# Fitting a minibinder to a (2Fe-2S) ferredoxin domain

A leucine at the end of a helix stands out at this site, a greasy side chain among acidic neighbours. It belongs to the target, a (2Fe-2S) ferredoxin domain-containing protein from the Terrabacteria group.

Target: METTIHSLPPGVATKRRVLAQVVVCSGCCCGRTDKGRPAIPLDWLKRTWKEKRLLKHVQLTISGCLGPCDIVNVVSIVTKHGDRWFGGITTEEPFTWLVEWAEATAALGEPDDLPAGLLPYEFQRFAE

Starting minibinder: GKSFKELFKEFRKEFRELREKYKKDALIIDLIKANMIRLYIYYREKPLKEIKEFLKKAEKEFKKEIKKIKDKELRERLERMFEVIKKKVQ

Folding the sequences together gives this model.
Amino acid sequence: METTIHSLPPGVATKRRVLAQVVVCSGCCCGRTDKGRPAIPLDWLKRTWKEKRLLKHVQLTISGCLGPCDIVNVVSIVTKHGDRWFGGITTEEPFTWLVEWAEATAALGEPDDLPAGLLPYEFQRFAE
Amino acid sequence: GKSFKELFKEFRKEFRELREKYKKDALIIDLIKANMIRLYIYYREKPLKEIKEFLKKAEKEFKKEIKKIKDKELRERLERMFEVIKKKVQ
């Protein structure tokens, strides 16, 4: 496989392939308890992800603002099947479900079915 | 026999069916599934003594959670899956 500064060959793959990526919005509005917004347990989430050795199977990314500031807090789950978006997360339980989902995904070797508890939080990110 | 990975791919289909059929129990079905996944992870990574201790704890938690389910068919299907996992761990 050969790459150049101007383009990548079709079908090139990173050596850092993962089964999924969990993107947690933090900043702007998400996690801003100083602005009266619900907390995100970021330190627990990062520590837990590391302790369970999930990163080589499921990437955890703490991003800046993802945009949907009207329905904080926001998480996106990205797999080979596309991206799914979840908002209005105001409690800690959904982050526990994300850890459990990542564990199952890693154990199965492919993206698992999303936690049932997350499905009511799903929203349409993109215009039709 | 089947590997743990192959076994859990089959169980994934069963969990999916159970969640769709027993929607009001979906959260407890997911909890039971997560605990079975943790038992597999422990089996893969830990010495035999620790696996046996964890299995005892996992069985106690499973029995506690299964009692919260009213539907007999759901309980029996989850119990059969747990017994398969238990057997594989031993």

All structures and binding changes here are computed predictions, unconfirmed by measurement.

The 90-residue binder meets the target with helices 1 and 2. Each candidate carries substitutions made in the parent, the best design so far, and replaces it only by outranking it.

## A34S

Q: Binder A34, in helix 2, rests against target E100. Does A34S make the predicted association less stable?

A: No, modelled stability is about the same, and the parent stays. Serine keeps the contact, and its hydroxyl apparently adds little.

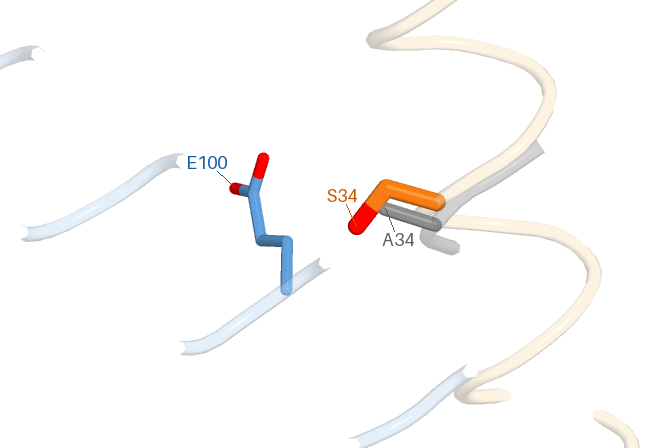
A34S beside target E100, with the old side chain gray, the new one orange and the target blue. These views use one predicted model apiece and draw its polar contacts as dashes; the text goes by what most predictions agree on, which may be fewer bonds.

## K33A

Q: Binder K33, in helix 2, forms a salt bridge with target D112. Does K33A leave binding unchanged?

A: No, predicted binding drops sharply. The candidate cannot be placed reliably on the target, suggesting that the lysine's charge helps anchor it to the acidic loop.

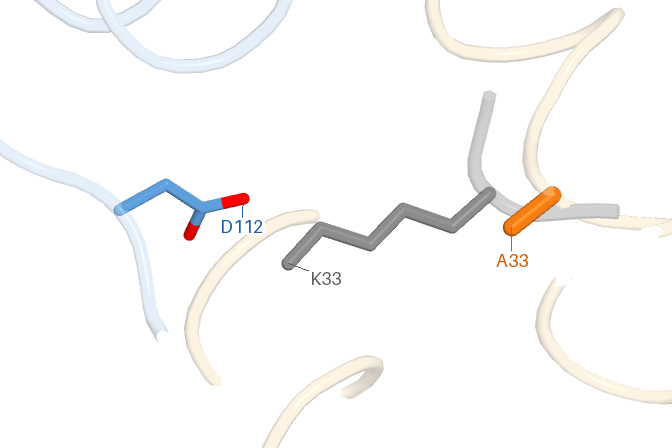
K33A laid onto the parent's pose, with target D112.

## R38E

Q: Binder R38, in helix 2, pairs with target E100 and E103 but lies near the target's positive K52. Is R38E a gain or a loss?

A: Seemingly a large loss in predicted binding, with no convincing docking. Repulsion from the target's glutamates probably outweighs any attraction to its lysine.

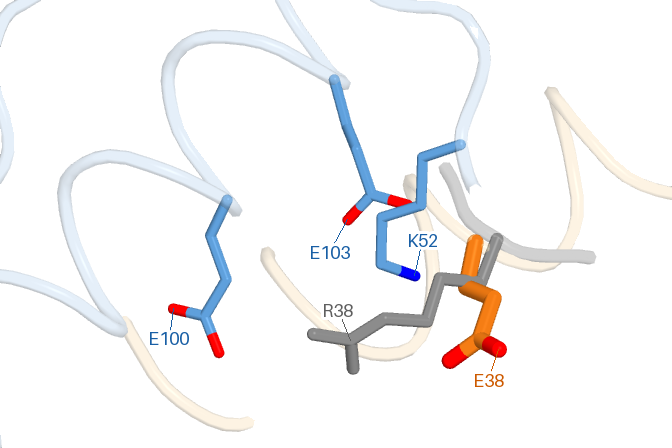
R38E laid onto the parent's pose, with target K52, E100 and E103.

## F8L

Q: Binder F8, in helix 1, grazes target L108. Does F8L strengthen the binder's hold?

A: Yes, the modelled hold is stronger, and this becomes the parent. Leucine also only grazes L108, so the contacts do not explain the gain.

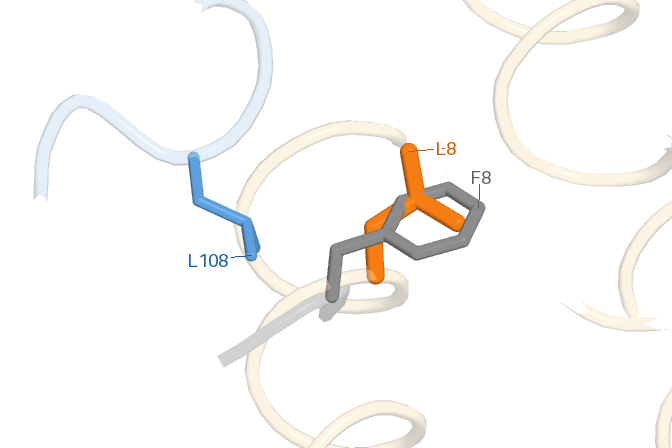
F8L beside target L108.

## L8W

Q: Binder L8 lies just within reach of target L108. Is L8W expected to increase affinity?

A: No, a large decrease is expected. Tryptophan presses against L108, but binder I37 loses contact with target E103. The bulky ring may disturb how the helices sit, which would also fit leucine outranking phenylalanine.

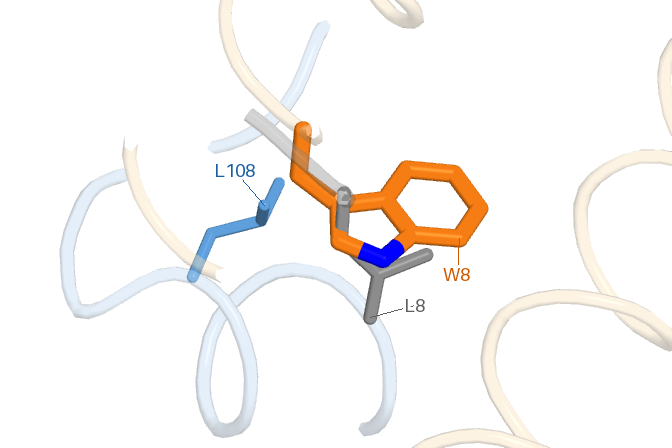
L8W beside target L108.

## L27E+Y40I

Q: In binder helix 2, L27 brushes target W97 and G117, while Y40 rests on target A107. Is L27E+Y40I better, worse or the same as the parent?

A: Worse, by prediction. Binder E27 brushes only G117, and I40 has no lasting target contact. Binder L8 and I41 now meet target A107, while binder I37 leaves target E103. A charge beside tryptophan or the missing tyrosine ring could be responsible, but neither is tested alone.

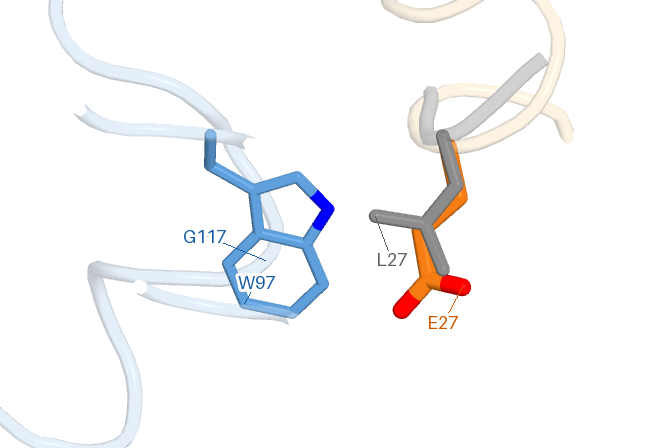
L27E with target W97 and G117.

## A34S+K88M

Q: Binder A34 touches target E100, while K88, in binder helix 4, has no regular target partner. Does A34S+K88M make the association less stable?

A: No, the computed association becomes more stable, and both substitutions enter the parent. Serine still touches E100. Binder L8 and I37 settle against target L108, and binder K9 hydrogen-bonds to its backbone, though I37 loses target E103. Closer seating around the leucine may explain the gain. A34S alone changes little in the starting design, which hints at K88M or the combination.

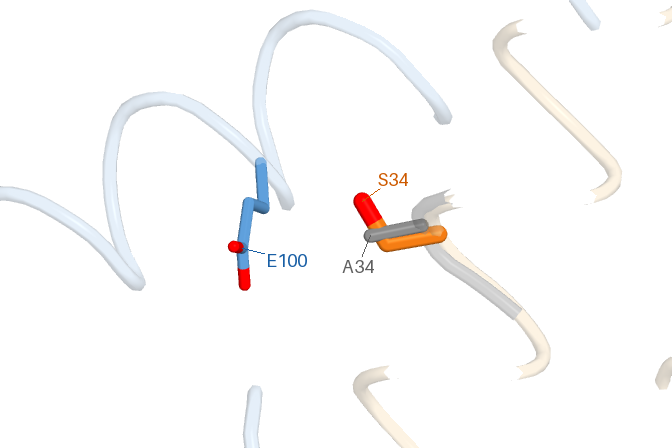
A34S beside target E100.

## A58V

Q: Binder A58, in helix 3, makes no consistent contact with the target. Does A58V leave binding unchanged?

A: No, predicted binding goes up, and A58V is carried forward. Valine also stays off the target, but binder R38 now lies against target E103. The larger side chain may adjust the binder's own packing and so act indirectly.

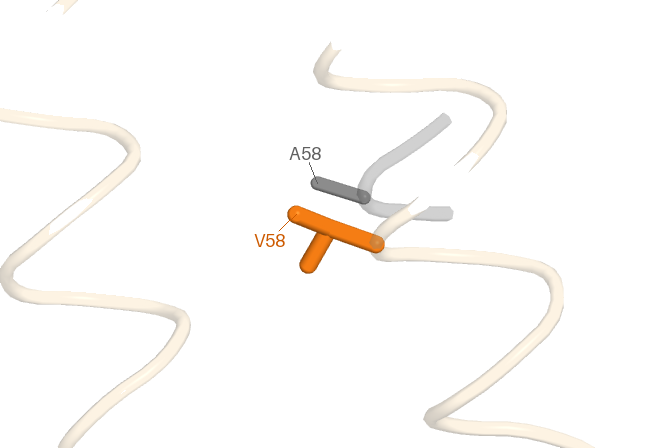
A58V, with no target residue near enough to draw.

## R12K

Q: Binder R12, in helix 1, lies against target L108 and E110 and forms a salt bridge with the latter. Would you call R12K a gain or a loss?

A: Seemingly neither: the prediction is a wash, so arginine stays. Lysine keeps the bridge, hydrogen-bonds to the backbone of target P111 and touches target D112. Binder E45 also pairs with target R53. Either positive side chain appears to suit this loop.

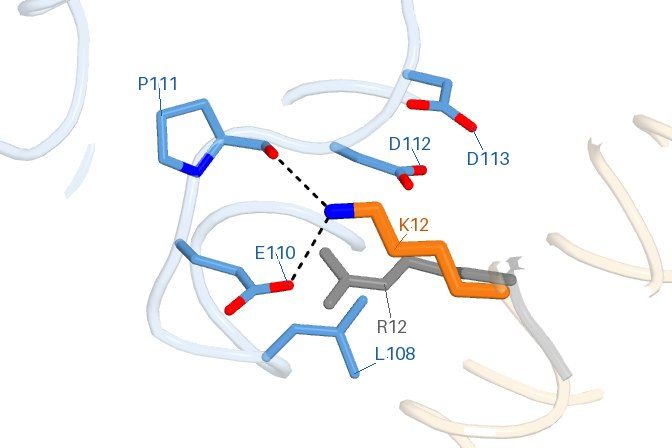
R12K with target L108, E110, P111, D112 and D113.

## R12K+E65K

Q: Binder R12 engages target L108 and E110, while E65, in binder helix 3, has no stable target contact. Does R12K+E65K strengthen the hold?

A: No, modelled binding gets weaker. K12 makes the same contacts as before. Binder R16 leans on target D113, and binder R38 trades packing against target E103 for a bridge to target E100. Since R12K alone is neutral, E65K or its pairing with R12K is the likely cause, perhaps through altered charge balance within the binder.

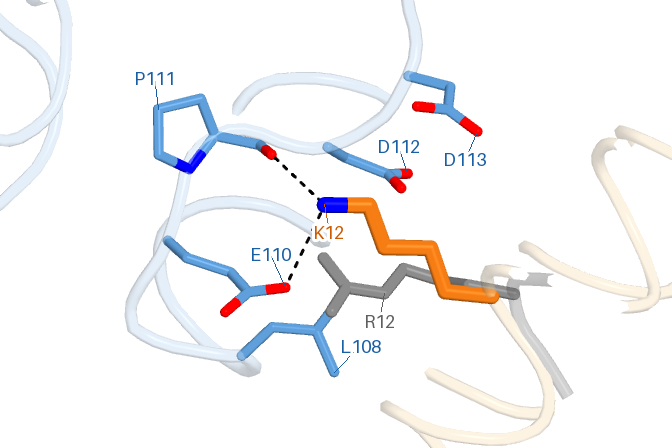
R12K among target L108, E110, P111, D112 and D113.

## K52L

Q: The binder's own K52, in helix 3, has no persistent target partner. Is K52L expected to increase affinity?

A: No, little change is expected, and the parent stands. Leucine finds no partner either, which probably explains the indifference.

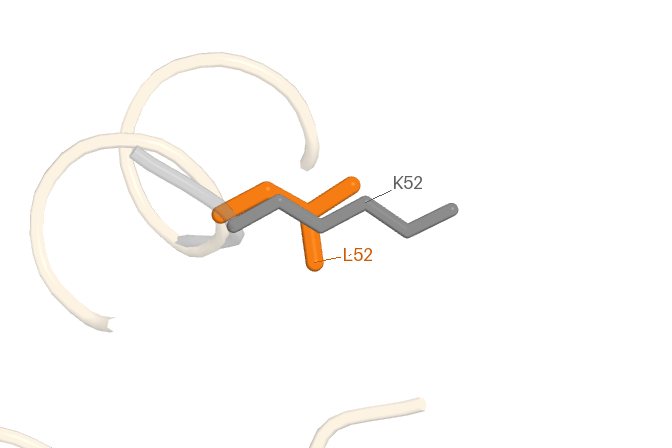
Binder K52L, with no target residue near enough to draw.

## R12G

Q: Binder R12 offers a long chain to target L108 and a charge to target E110. Is R12G better, worse or the same as the parent?

A: Far worse, in the prediction. Glycine keeps no dependable target contact, and the binder shifts position. Given that lysine is tolerated, reach and positive charge probably matter, though glycine may also loosen the helix.

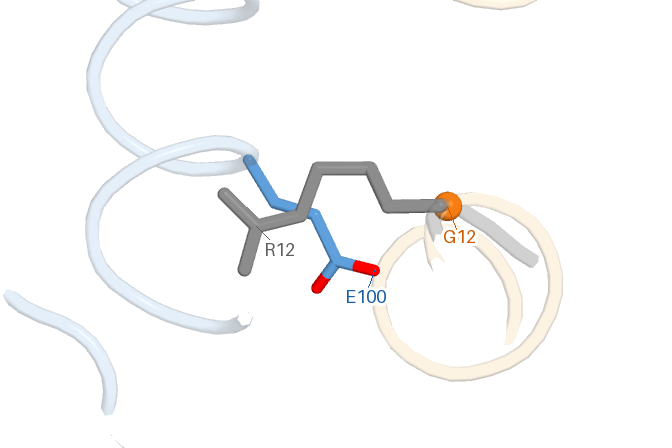
R12G, with the parent laid onto the new pose and target E100 drawn.

## K5I+R38Y

Q: Binder K5, in helix 1, touches target L108, and binder R38 bridges to target E103 near target K52. Does K5I+R38Y make the association less stable?

A: Yes, it is predicted to be much less stable. Isoleucine still touches L108, and tyrosine lies against E103 with a hydrogen bond replacing the salt bridge. Binder R16 gains packing against target D113, but binder S34 and I37 lose target E100 and L108, respectively. The lost charge at position 38 is a plausible cause, consistent with R38E, but K5I may contribute.

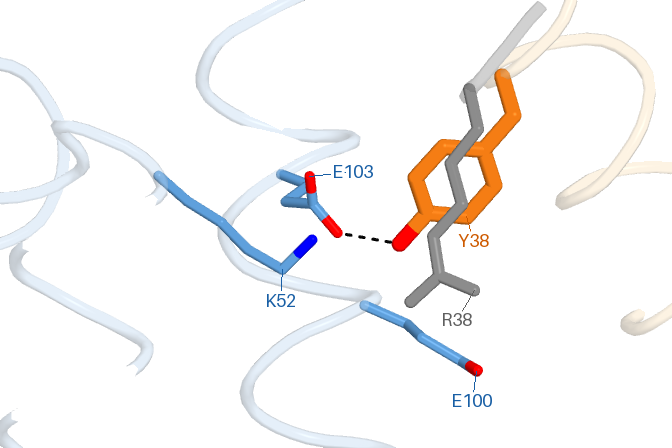
R38Y with target K52, E100 and E103.

## R44I

Q: Binder R44, in helix 2, only skims target A107. Does R44I leave binding unchanged?

A: Yes, computed binding is essentially unchanged, and the parent is kept. Isoleucine loses that light touch, while binder R16 meets target D113 and binder E45 bridges to target R53. This arginine seems dispensable.

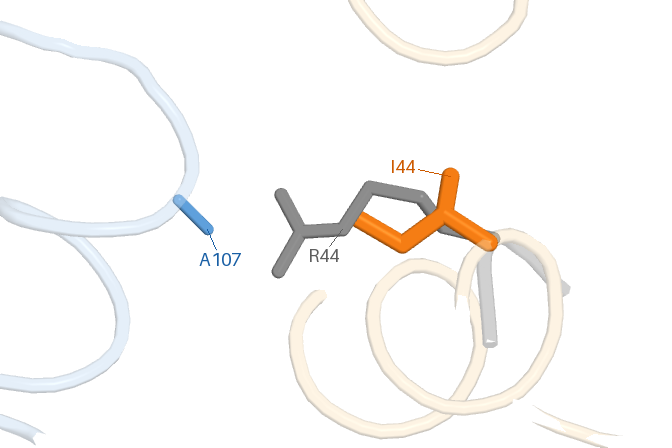
R44I beside target A107.

## A26Y

Q: Binder A26, in helix 2, lightly touches target A116. In your view, is A26Y a gain or a loss?

A: Seemingly a heavy loss in predicted binding. Tyrosine presses on A116, and binder R38 gains a bridge to target E100. However, binder S34 and R38 lose their packing against target E100 and E103, respectively. The large ring may tilt the helix out of its seat.

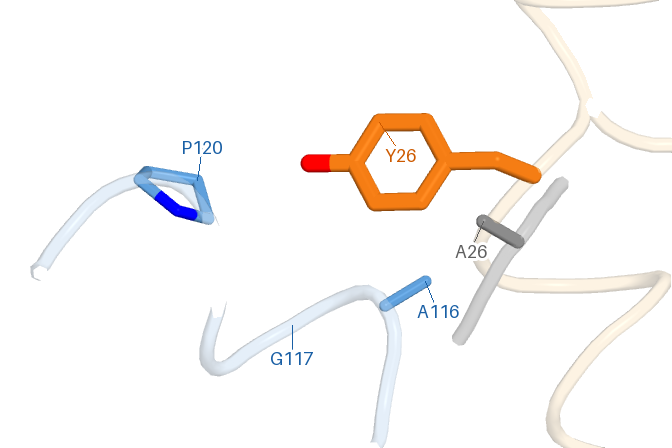
A26Y with target A116, G117 and P120.

## L8G

Q: In the parent, binder L8 makes only glancing contact with target L108. Does L8G strengthen the hold?

A: No, predicted binding gets far weaker, and no trustworthy arrangement emerges. Leucine may support the binder's own helical packing, which flexible glycine cannot do. With both aromatic residues also faring worse, a medium size seems to fit.

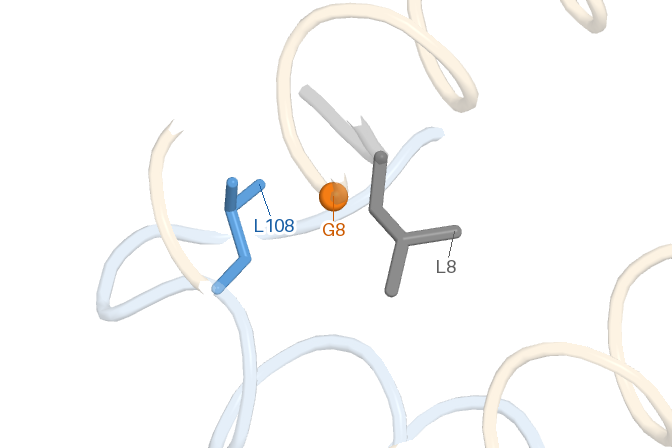
L8G beside target L108.

## R19S+I41L

Q: Binder R19, in helix 1, hydrogen-bonds to the backbone of target L114 and rests on target A116. Binder I41, in helix 2, touches target A107. Is R19S+I41L expected to increase affinity?

A: No, a steep decrease is expected. Serine loses the arginine's contacts, leucine keeps A107, and binder R16 settles against target D113. Serine's short reach is the likelier explanation, but the substitutions are not tested separately.

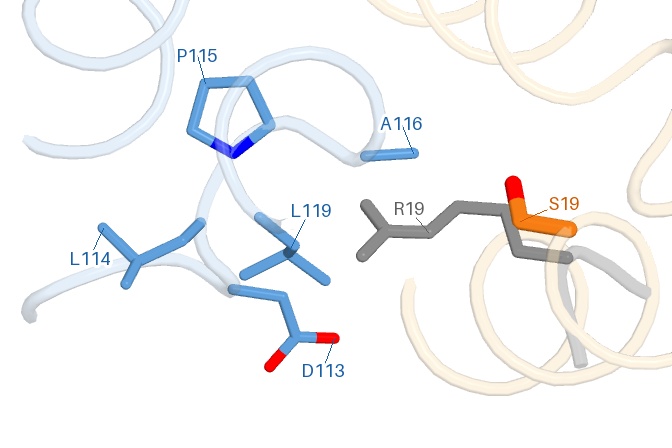
R19S with target D113, L114, P115, A116 and L119.

## F8L+A34S+A58V+K88M

The best design overall carries these four substitutions. It is predicted to bind far better than the start, with a confidently modelled interface.

Final sequence: GKSFKELLKEFRKEFRELREKYKKDALIIDLIKSNMIRLYIYYREKPLKEIKEFLKKVEKEFKKEIKKIKDKELRERLERMFEVIKKMVQ

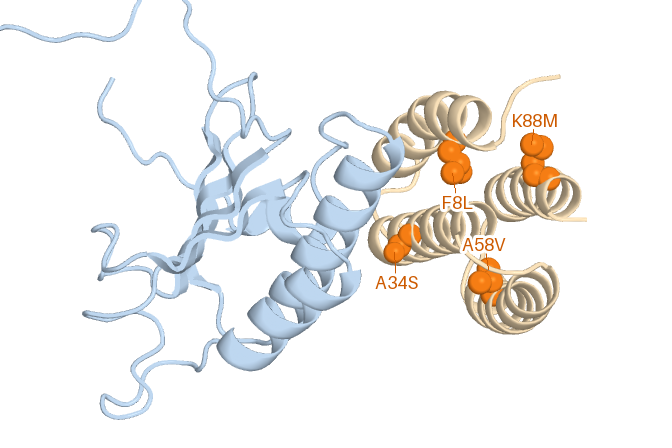
The whole final complex, with the target pale blue, the binder pale orange and the side chains that differ from the start as orange spheres.

## What this target wants

The predictions favor long, positive side chains facing the target's acids. Binder K33 pairs with target D112, R38 with target E103, and arginine or lysine at position 12 with target E110. Binder R16 pairs with target D113, though it is never varied. Binder K9, R19 and D30 add hydrogen bonds to the target's backbone.

Between the charges, the models place nonpolar surfaces together. Binder I37, Y40 and I41 cover the target patch of A104, A107 and L108, helped by the chains of binder K5, K9 and R12, while binder L27 meets target W97. The predictions also favor leucine at binder position 8, a small residue at 26 and valine at 58, away from the interface. Alanine or serine serves at 34.

They disfavor removing or reversing the anchoring charges, placing glycine at 8 or 12, and putting large rings at 8 or 26, where a closer local contact comes with packing lost elsewhere.